Q: What is the target, and where does the binder sit?

A: It is a pentapeptide repeat-containing protein from Emiliania huxleyi, possibly just one domain. The site is an exposed strand edge and the largely hydrophobic face beside it. A 69-residue minibinder pairs a strand with that edge and lays its helices against the face.

Q: The target sequence is: MWRGATLWLSVFSRVHLERALFDADTNCNGLTLRGCSLERATLAHTSLERLTVQGGSMAEADLSHATVSSCALRGAVLTGASLASASLSDTNLSNAVLEGADLRYASLQRVALDGASLVGASLEFADLRTATGLATADLTGARLAGARGLPPASAAGR

The starting binder is: QLIQTFEMEDSTDPRLFIFPVKQHNKNYKIVEEAIKAGKSKEELKKLMEDLKKKMQEAVKKFAEELKKQ

Co-folded model of the target and the binder:
């Protein structure tokens, strides 16, 4: 069965969830969020599967220890968000804004980062071995100690 | 390919997001289980249409109850 063959979806547009607290029963599976504000929301330890984000903001959201799989997060605003120890897989973060984000110990398996901004992000001990698009991502000022999967030339560049 | 869509917009009350999301998660699981059980395309279509109607009614009723508070 192709993963997109049969799909139950819900679309939430312009919903304000600033500082909202998500618990184990509030997982975001198969949702589309358009123009929603999740700024400073707590989604730690939650499961985000097949989430699509179009506009809005998740700045400073806490996604630490979350599982993020098969999500469409192109251009998502995650400025200052925590993804510490999160497990990401099969997820599109192309052109995402991750400036100042905390990705320490995160696993990014088959995650697309083409054009993403990671300026000043913390990637210490992150696993990027199967991430794609790092050649066009902006890693200026990022902390990279112990990260896996960085090209040797890019590691030398600052 | 069968896609059913529930839509909601312009909410500033977090409860008007959390309740529909929980209903969504229940329906998502019901549909996954029906697919695993080998339900036909026609059975899945009817199931998803029924779930959509029930969810729309439940969300409407919940929103009305919140206004009474």
């Amino acid at each position: 069965m192709w993963r997109g063959a049969t799909l139950w979806l819900s679309v939430f547009s312009r919903v304000h969830l600033e500082r909202a607290l998500f618990d184990a029963d509030t997982n975001c599976n198969g949702l589309t969020l358009r123009g929603c504000s999740l700024e400073r929301a707590t989604l730690a330890h939650t499961s985000l599967e097949r989430l699509t984000v179009q506009g809005g903001s998740m700045a400073e959201a806490d996604l630490s220890h979350a599982t993020v799989s098969s999500c469409a997060l192109r251009g998502a605003v995650l400025t200052g968000a925590s993804l510490a120890s999160a497990s990401l897989s099969d997820t599109n973060l192309s052109n995402a804004v991750l400036e100042g984000a905390d990705l320490r110990y995160a696993s990014l398996q088959r995650v697309a980062l083409d054009g993403a901004s990671l300026v000043g992000a913390s990637l210490e001990f992150a696993d990027l071995r199967t991430a794609t698009g790092l050649a066009t991502a902006d890693l200026t000022g990022a902390r990279l100690a112990g990260a896996r999967g960085l090209p040797p030339a890019s590691a030398a560049g600052r | 390919q069968l896609i059913q869509t529930f839509e909601m917009e312009d909410s500033t009350d977090p409860r008007l997001f959390i309740f529909p999301v929980k209903q969504h998660n229940k329906n998502y699981k019901i549909v996954e289980e029906a697919i695993k059980a080998g339900k036909s395309k026609e059975e899945l279509k009817k199931l998803m249409e029924d779930l959509k109607k029930k969810m729309q009614e439940a969300v409407k009723k919940f929103a009305e109850e919140l206004k009474k508070q």

How are mutants judged?

A: Each is compared with the baseline, the best design so far. Every structure and outcome reflects a computed view of the interface, not a laboratory measurement.

Q: Binder F17, in the first helix, touches target F12, V15, L17, F22 and L33. With F17V, would the complex be more or less stable?

A: More stable, by prediction, so F17V enters the baseline. Valine keeps only target F12, V15 and L17, but binder I18 reaches target L17, and binder N25 gains a hydrogen bond to target N27. The helix may settle differently, though the contacts give no clear cause.

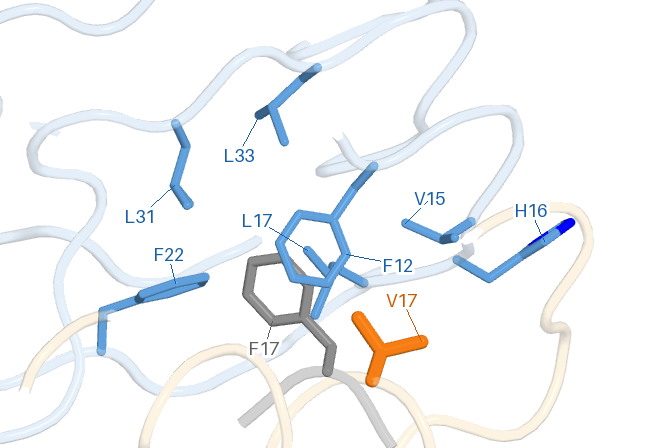
F17V, with the old side chain gray, the new one orange, and target residues including F12, V15 and L17 blue. Here and below, any dashes link polar atoms that lie close in one sampled model; some don't hold up in repeat predictions, and the text doesn't count them.

Q: Binder Y28 touches target W8, N29 and G30 and hydrogen-bonds to R50, while binder I35 touches target R3 and T6. Would Y28F with I35E be a step backward?

A: Yes, predicted binding worsens greatly. Binder E35 gains a hydrogen bond to target T6, but F28, lacking a hydroxyl, loses the one to target R50. That loss may matter, though neither replacement is isolated.

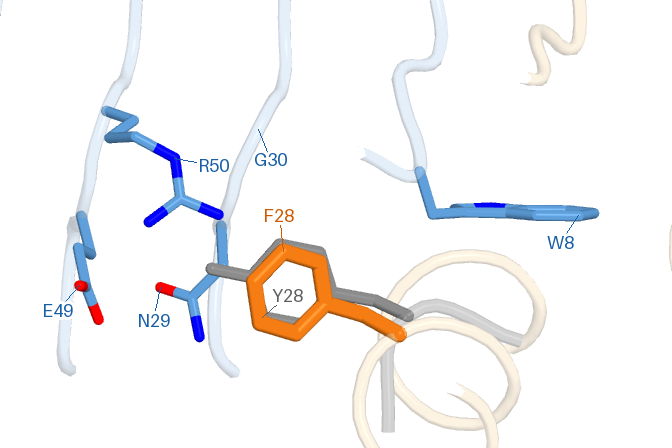
Y28F beside target W8, N29 and R50.

Q: Binder I18, in the first helix, rests against target L17. Does I18F leave the target bound more firmly than the baseline does?

A: No, far less firmly in the prediction. No reliable placement emerges, so contacts cannot explain why the ring fares poorly in this setting.

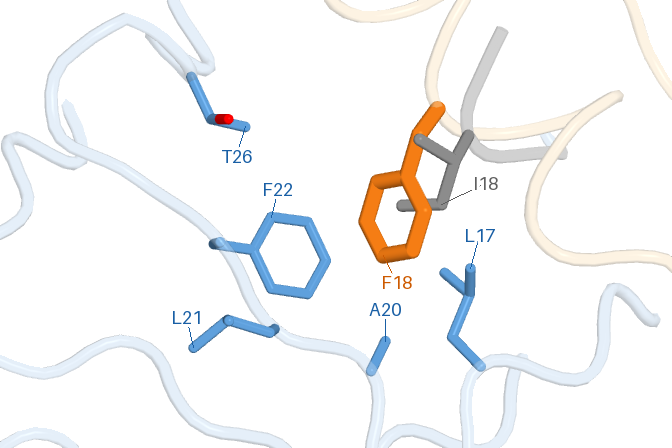
I18F near target L17, A20 and F22.

Q: Binder strand residue F6 touches target S10 and F12 and pairs with the backbone of V11. Does F6Y reduce the binder's hold?

A: Yes, the predicted hold is reduced. Tyrosine pairs with target L9 and V11 but loses contact with F12. Its hydroxyl may suit that hydrophobic neighbor poorly.

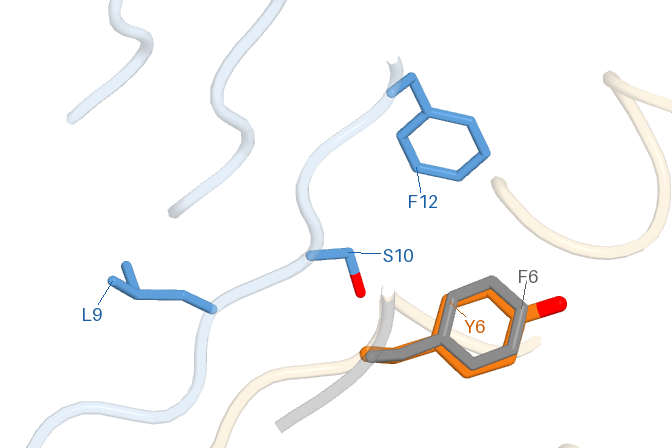
F6Y beside target L9, S10 and F12.

Q: Binder N27 touches target W8, binder E32 lies near the like-charged target E49, and binder M48 touches target T6 and W8. Would N27D, E32A and M48L make the complex more or less stable?

A: Much less stable, as modelled, with no dependable pose. Any relief of charge repulsion is apparently outweighed, perhaps by changes around target W8.

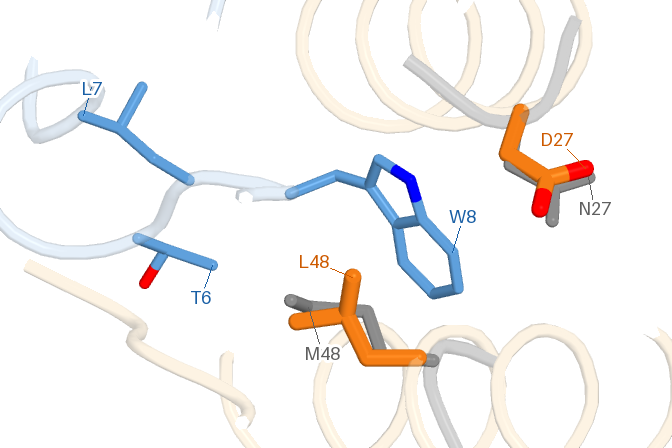
M48L and N27D, laid onto the baseline's pose, near target T6 and W8.

Q: Binder loop residue D10 pairs with target S13 and forms a salt bridge with R14. Binder V21 touches target F12. Would D10G with V21F be a step backward?

A: Yes, a large one in predicted binding. Binder F21 spreads across target F12, L17, F22, C28 and L31, while binder G10 makes backbone bonds but no salt bridge. Lost charge, a looser loop or crowding by the ring could each be responsible.

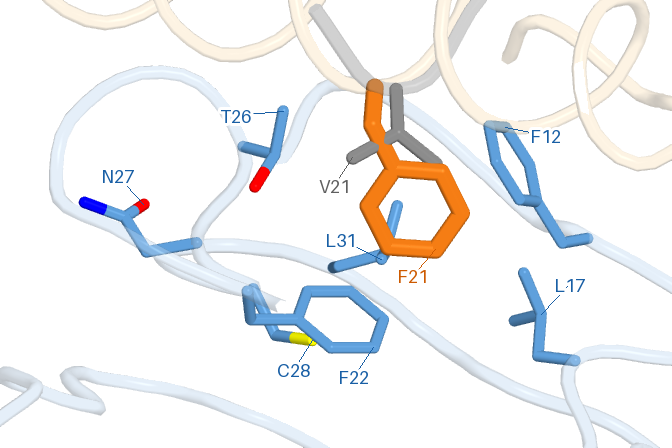
V21F among target F12, F22 and L31.

Q: Binder L2 grazes target A5 and L7, V21 meets target F12, and M48 meets target T6 and W8. Do L2Q, V21D and M48Y leave the target more firmly bound?

A: No, much less firmly by prediction, and the pose is uncertain. Burying aspartate on a hydrophobic face is a plausible cost, but the replacements cannot be separated.

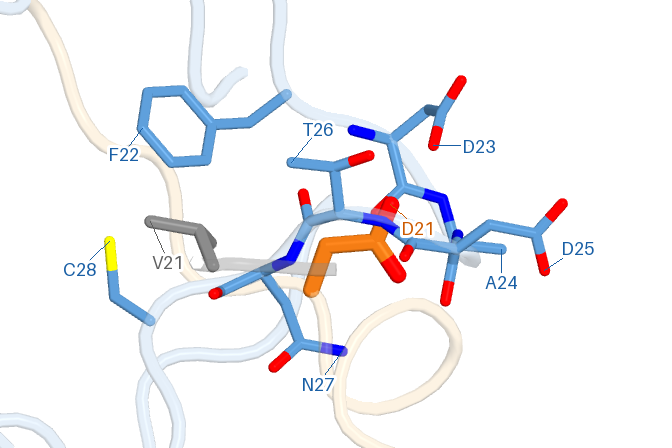
V21D, laid onto the baseline's pose, near target F22, D25 and T26.

Q: Binder Y28 lies against target W8, N29 and G30 and bonds to R50. Does Y28N alone reduce the hold?

A: Yes, the computed hold drops sharply, and the binder has no trustworthy position. Asparagine is probably too short to cover target W8 and reach R50 as tyrosine does.

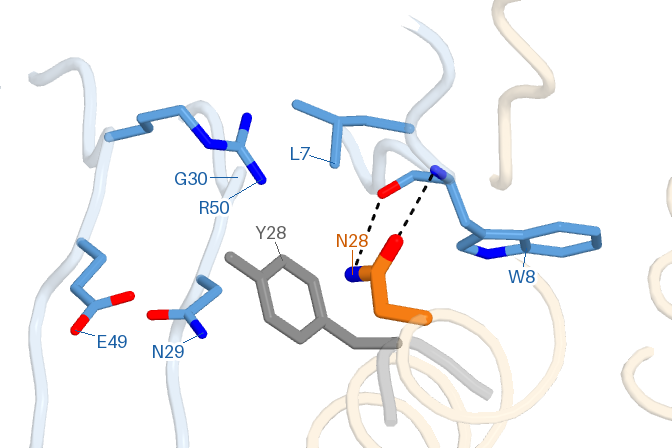
Y28N near target W8, N29 and R50.

Q: In the first helix, binder I18 touches target L17, and binder V31 touches target W8. With I18V and V31T, is the complex more or less stable?

A: Far less stable, the prediction says, with no settled pose. Both replacements reduce hydrophobic surface, which may weaken the helix's packing.

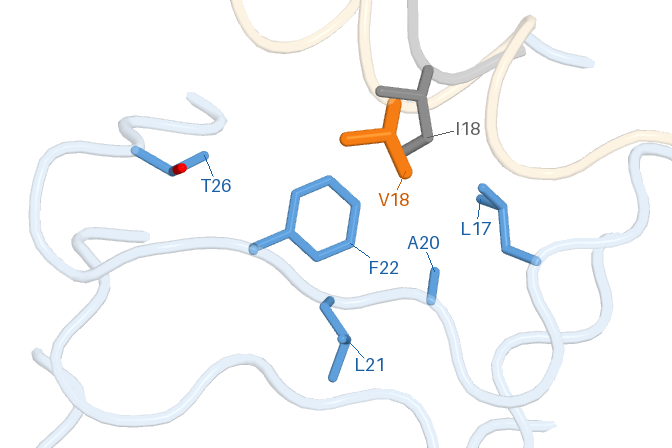
I18V near target L17, A20 and F22.

Q: Binder D10 engages target S13 and R14, and L51, in the binder's second helix, touches target W8. Would D10E with L51Y set the binder back?

A: Yes, modelled binding worsens greatly, leaving no reliable contacts to read. Glutamate keeps the charge but lengthens the reach, and tyrosine adds bulk near target W8. Either might spoil the fit.

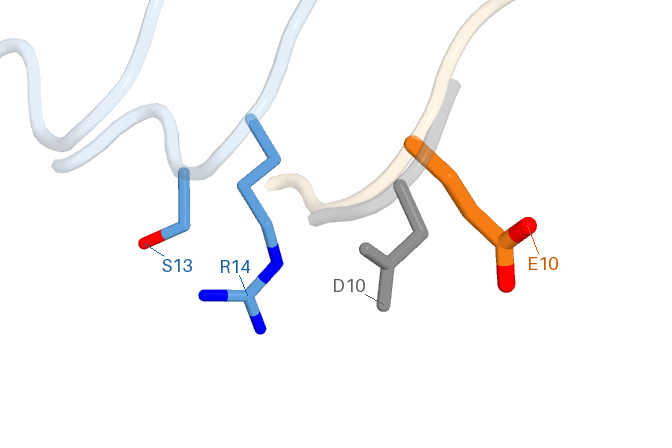
D10E beside target S13 and R14.

Q: Binder E7 brushes target V11, E9 touches target S13 and forms a salt bridge with R14, and I35 meets target R3 and T6. Do E7D, E9P and I35V give firmer binding?

A: No, expected binding is much weaker, and the placement is unresolved. Proline is one suspect, since it removes the charge and generally disrupts strands.

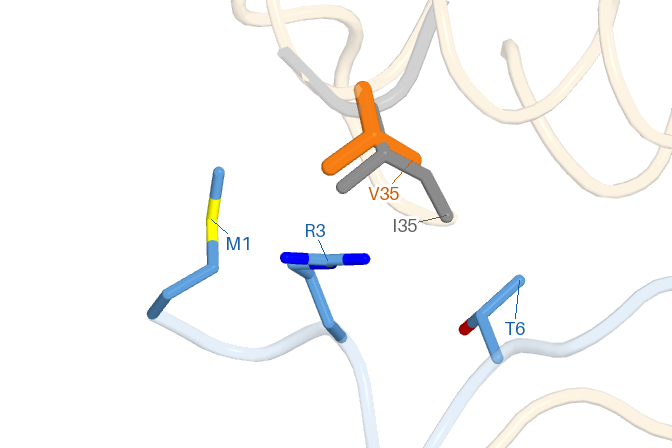
I35V, laid onto the baseline's pose, near target M1, R3 and T6.

Q: Binder N27 sits against target W8. Does N27D by itself reduce the hold?

A: Yes, the predicted hold falls steeply. Aspartate still touches target W8, but binder H24 loses target G30, and binder N25 loses a hydrogen bond to target N27. Since the shape hardly changes, a negative charge beside the tryptophan is the likely problem.

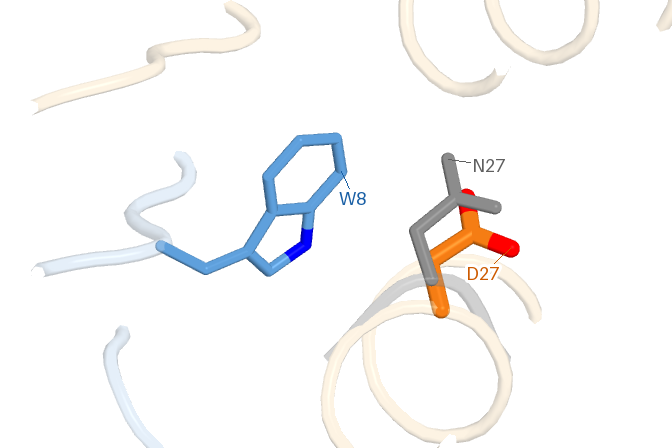
N27D beside target W8.

Q: Binder V31 touches target W8, and binder I35 touches target R3 and T6. Would V31F with I35L make the complex more or less stable?

A: Much less stable, as computed. Binder F31 reaches target T6 as well as W8, binder L35 shifts to target W2, and binder N25 again loses a hydrogen bond. The altered shapes may displace the helix.

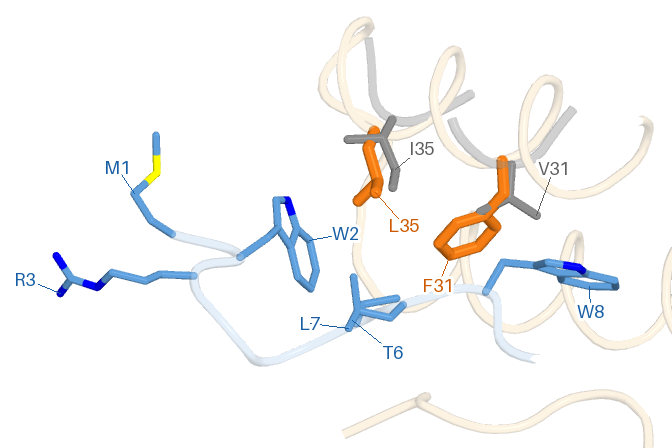
I35L and V31F near target W2, T6 and W8.

Q: Binder Q4 only skims target L9, while M48, in the second helix, lies against target T6 and W8. Would Q4E with M48Y be a step backward?

A: Yes, predicted binding is far worse. Binder E4 touches target V11, and Y48 bonds to the backbone of target T6 but leaves W8. Lost tryptophan packing or the new strand charge could be the cost.

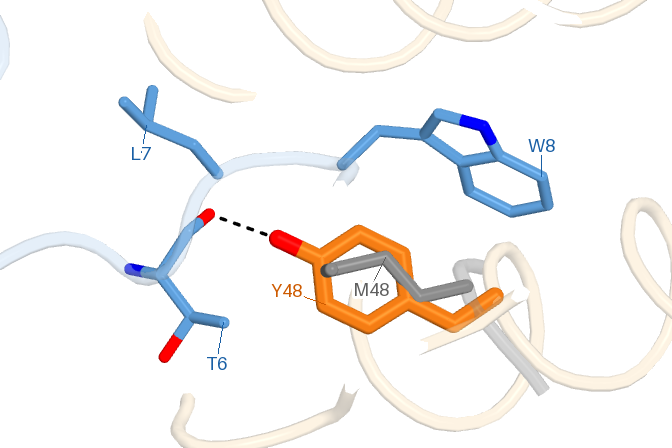
M48Y beside target T6, L7 and W8.

Q: Binder T12 touches target H16, N25 touches target T26 and hydrogen-bonds to target N27, and E32 sits near target E49. Do T12Y, N25T and E32Y leave the target more firmly bound?

A: No, far less firmly by prediction, with no credible pose. Threonine may fail to reproduce asparagine's hydrogen bonds, but either tyrosine could also contribute.

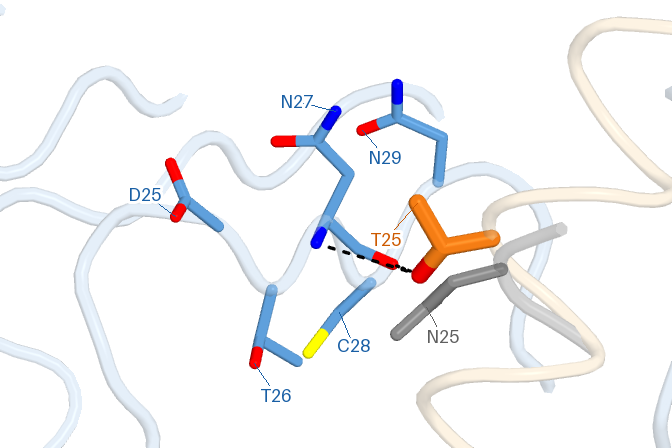
N25T near target T26, N27 and N29.

Q: Binder Q4 skims target L9, V17 touches target F12, V15 and L17, and I18 touches target L17. Do Q4M, V17F and I18F reduce the hold?

A: No, the predicted hold becomes firmer, and all three enter the baseline. Binder M4 pairs with the backbone of target L7 and L9 and touches W8. The restored F17 adds target F22, and F18 covers target A20 and F22. Since I18F alone fares badly, its effect depends on its partners. The adjacent rings may pack together, though M4's share is not isolated.

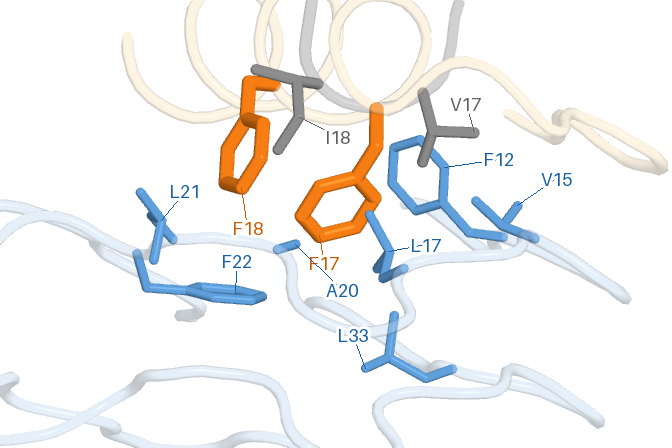
V17F and I18F among target F12, L17, A20 and F22.

Q: On the binder's strand, I3 touches target L7, while M4 pairs with target L7 and L9 and touches W8. With I3T and M4Q, is the complex more or less stable?

A: More stable in the prediction, and both are carried forward. Both positions keep those contacts, binder H24 gains a backbone hydrogen bond to target W8, and binder T5 loses target V11. The contacts explain little, although polar side chains may suit a partly exposed strand.

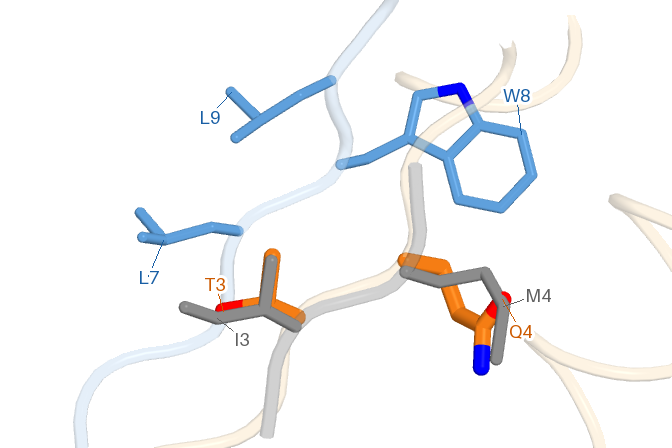
M4Q and I3T beside target L7, W8 and L9.

Q: Binder F6 now pairs with target L9 and V11 and touches S10 and F12. Would F6M be a step backward?

A: Yes, modelled binding worsens greatly. Methionine keeps only the pairing with target V11, and binder T3 and Q4 lose their links to target L7. The phenyl ring probably helps seat the strand.

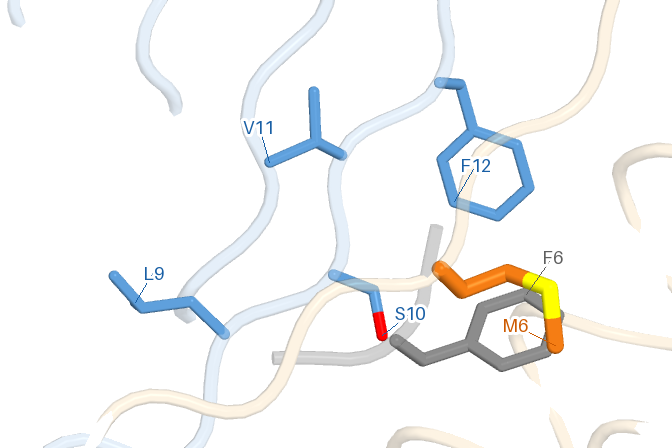
F6M near target S10, V11 and F12.

Q: Which design comes out best?

A: The baseline reached with I3T and M4Q. Positions 4 and 17 are back to their original residues, so it differs from the start only by I3T and I18F. Its predicted binding is far better than the start's, and its interface is modelled with confidence.

Its sequence is: QLTQTFEMEDSTDPRLFFFPVKQHNKNYKIVEEAIKAGKSKEELKKLMEDLKKKMQEAVKKFAEELKKQ

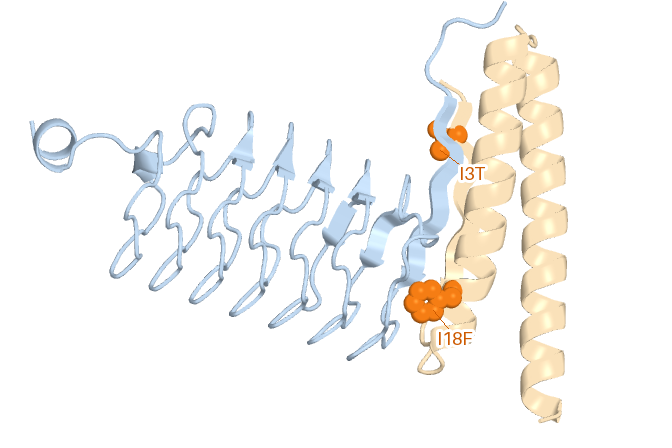
The final complex, with the target pale blue, the binder pale orange, and the side chains changed by I3T and I18F as orange spheres.

Q: What does this target want from a binder?

A: The predictions favor a strand whose positions 2, 4, 6 and 8 pair with the target backbone from A5 to S13. Phenylalanine suits binder position 6 better than tyrosine or methionine, and neutral, polar T3 and Q4 work well together. Acidic binder residues E9 and D10 meet target R14.

On the first helix, they favor F17 and F18 together over the hydrophobic patch around target F22, with a compact V21 against target F12. Binder H24 and N25 supply hydrogen bonds, and tyrosine at 28 spans target W8 and R50. Target W8 is further enclosed by the binder's neutral N27 and nonpolar V31, M48 and L51.

They disfavor a negative charge at binder position 27, a short polar residue at 28, and F18 introduced alone beside V17. Mutants with aromatic replacements at 21, 31, 48 or 51, aspartate at 21 or proline at 9 also fare badly, but each carries other replacements, so those warnings are less certain.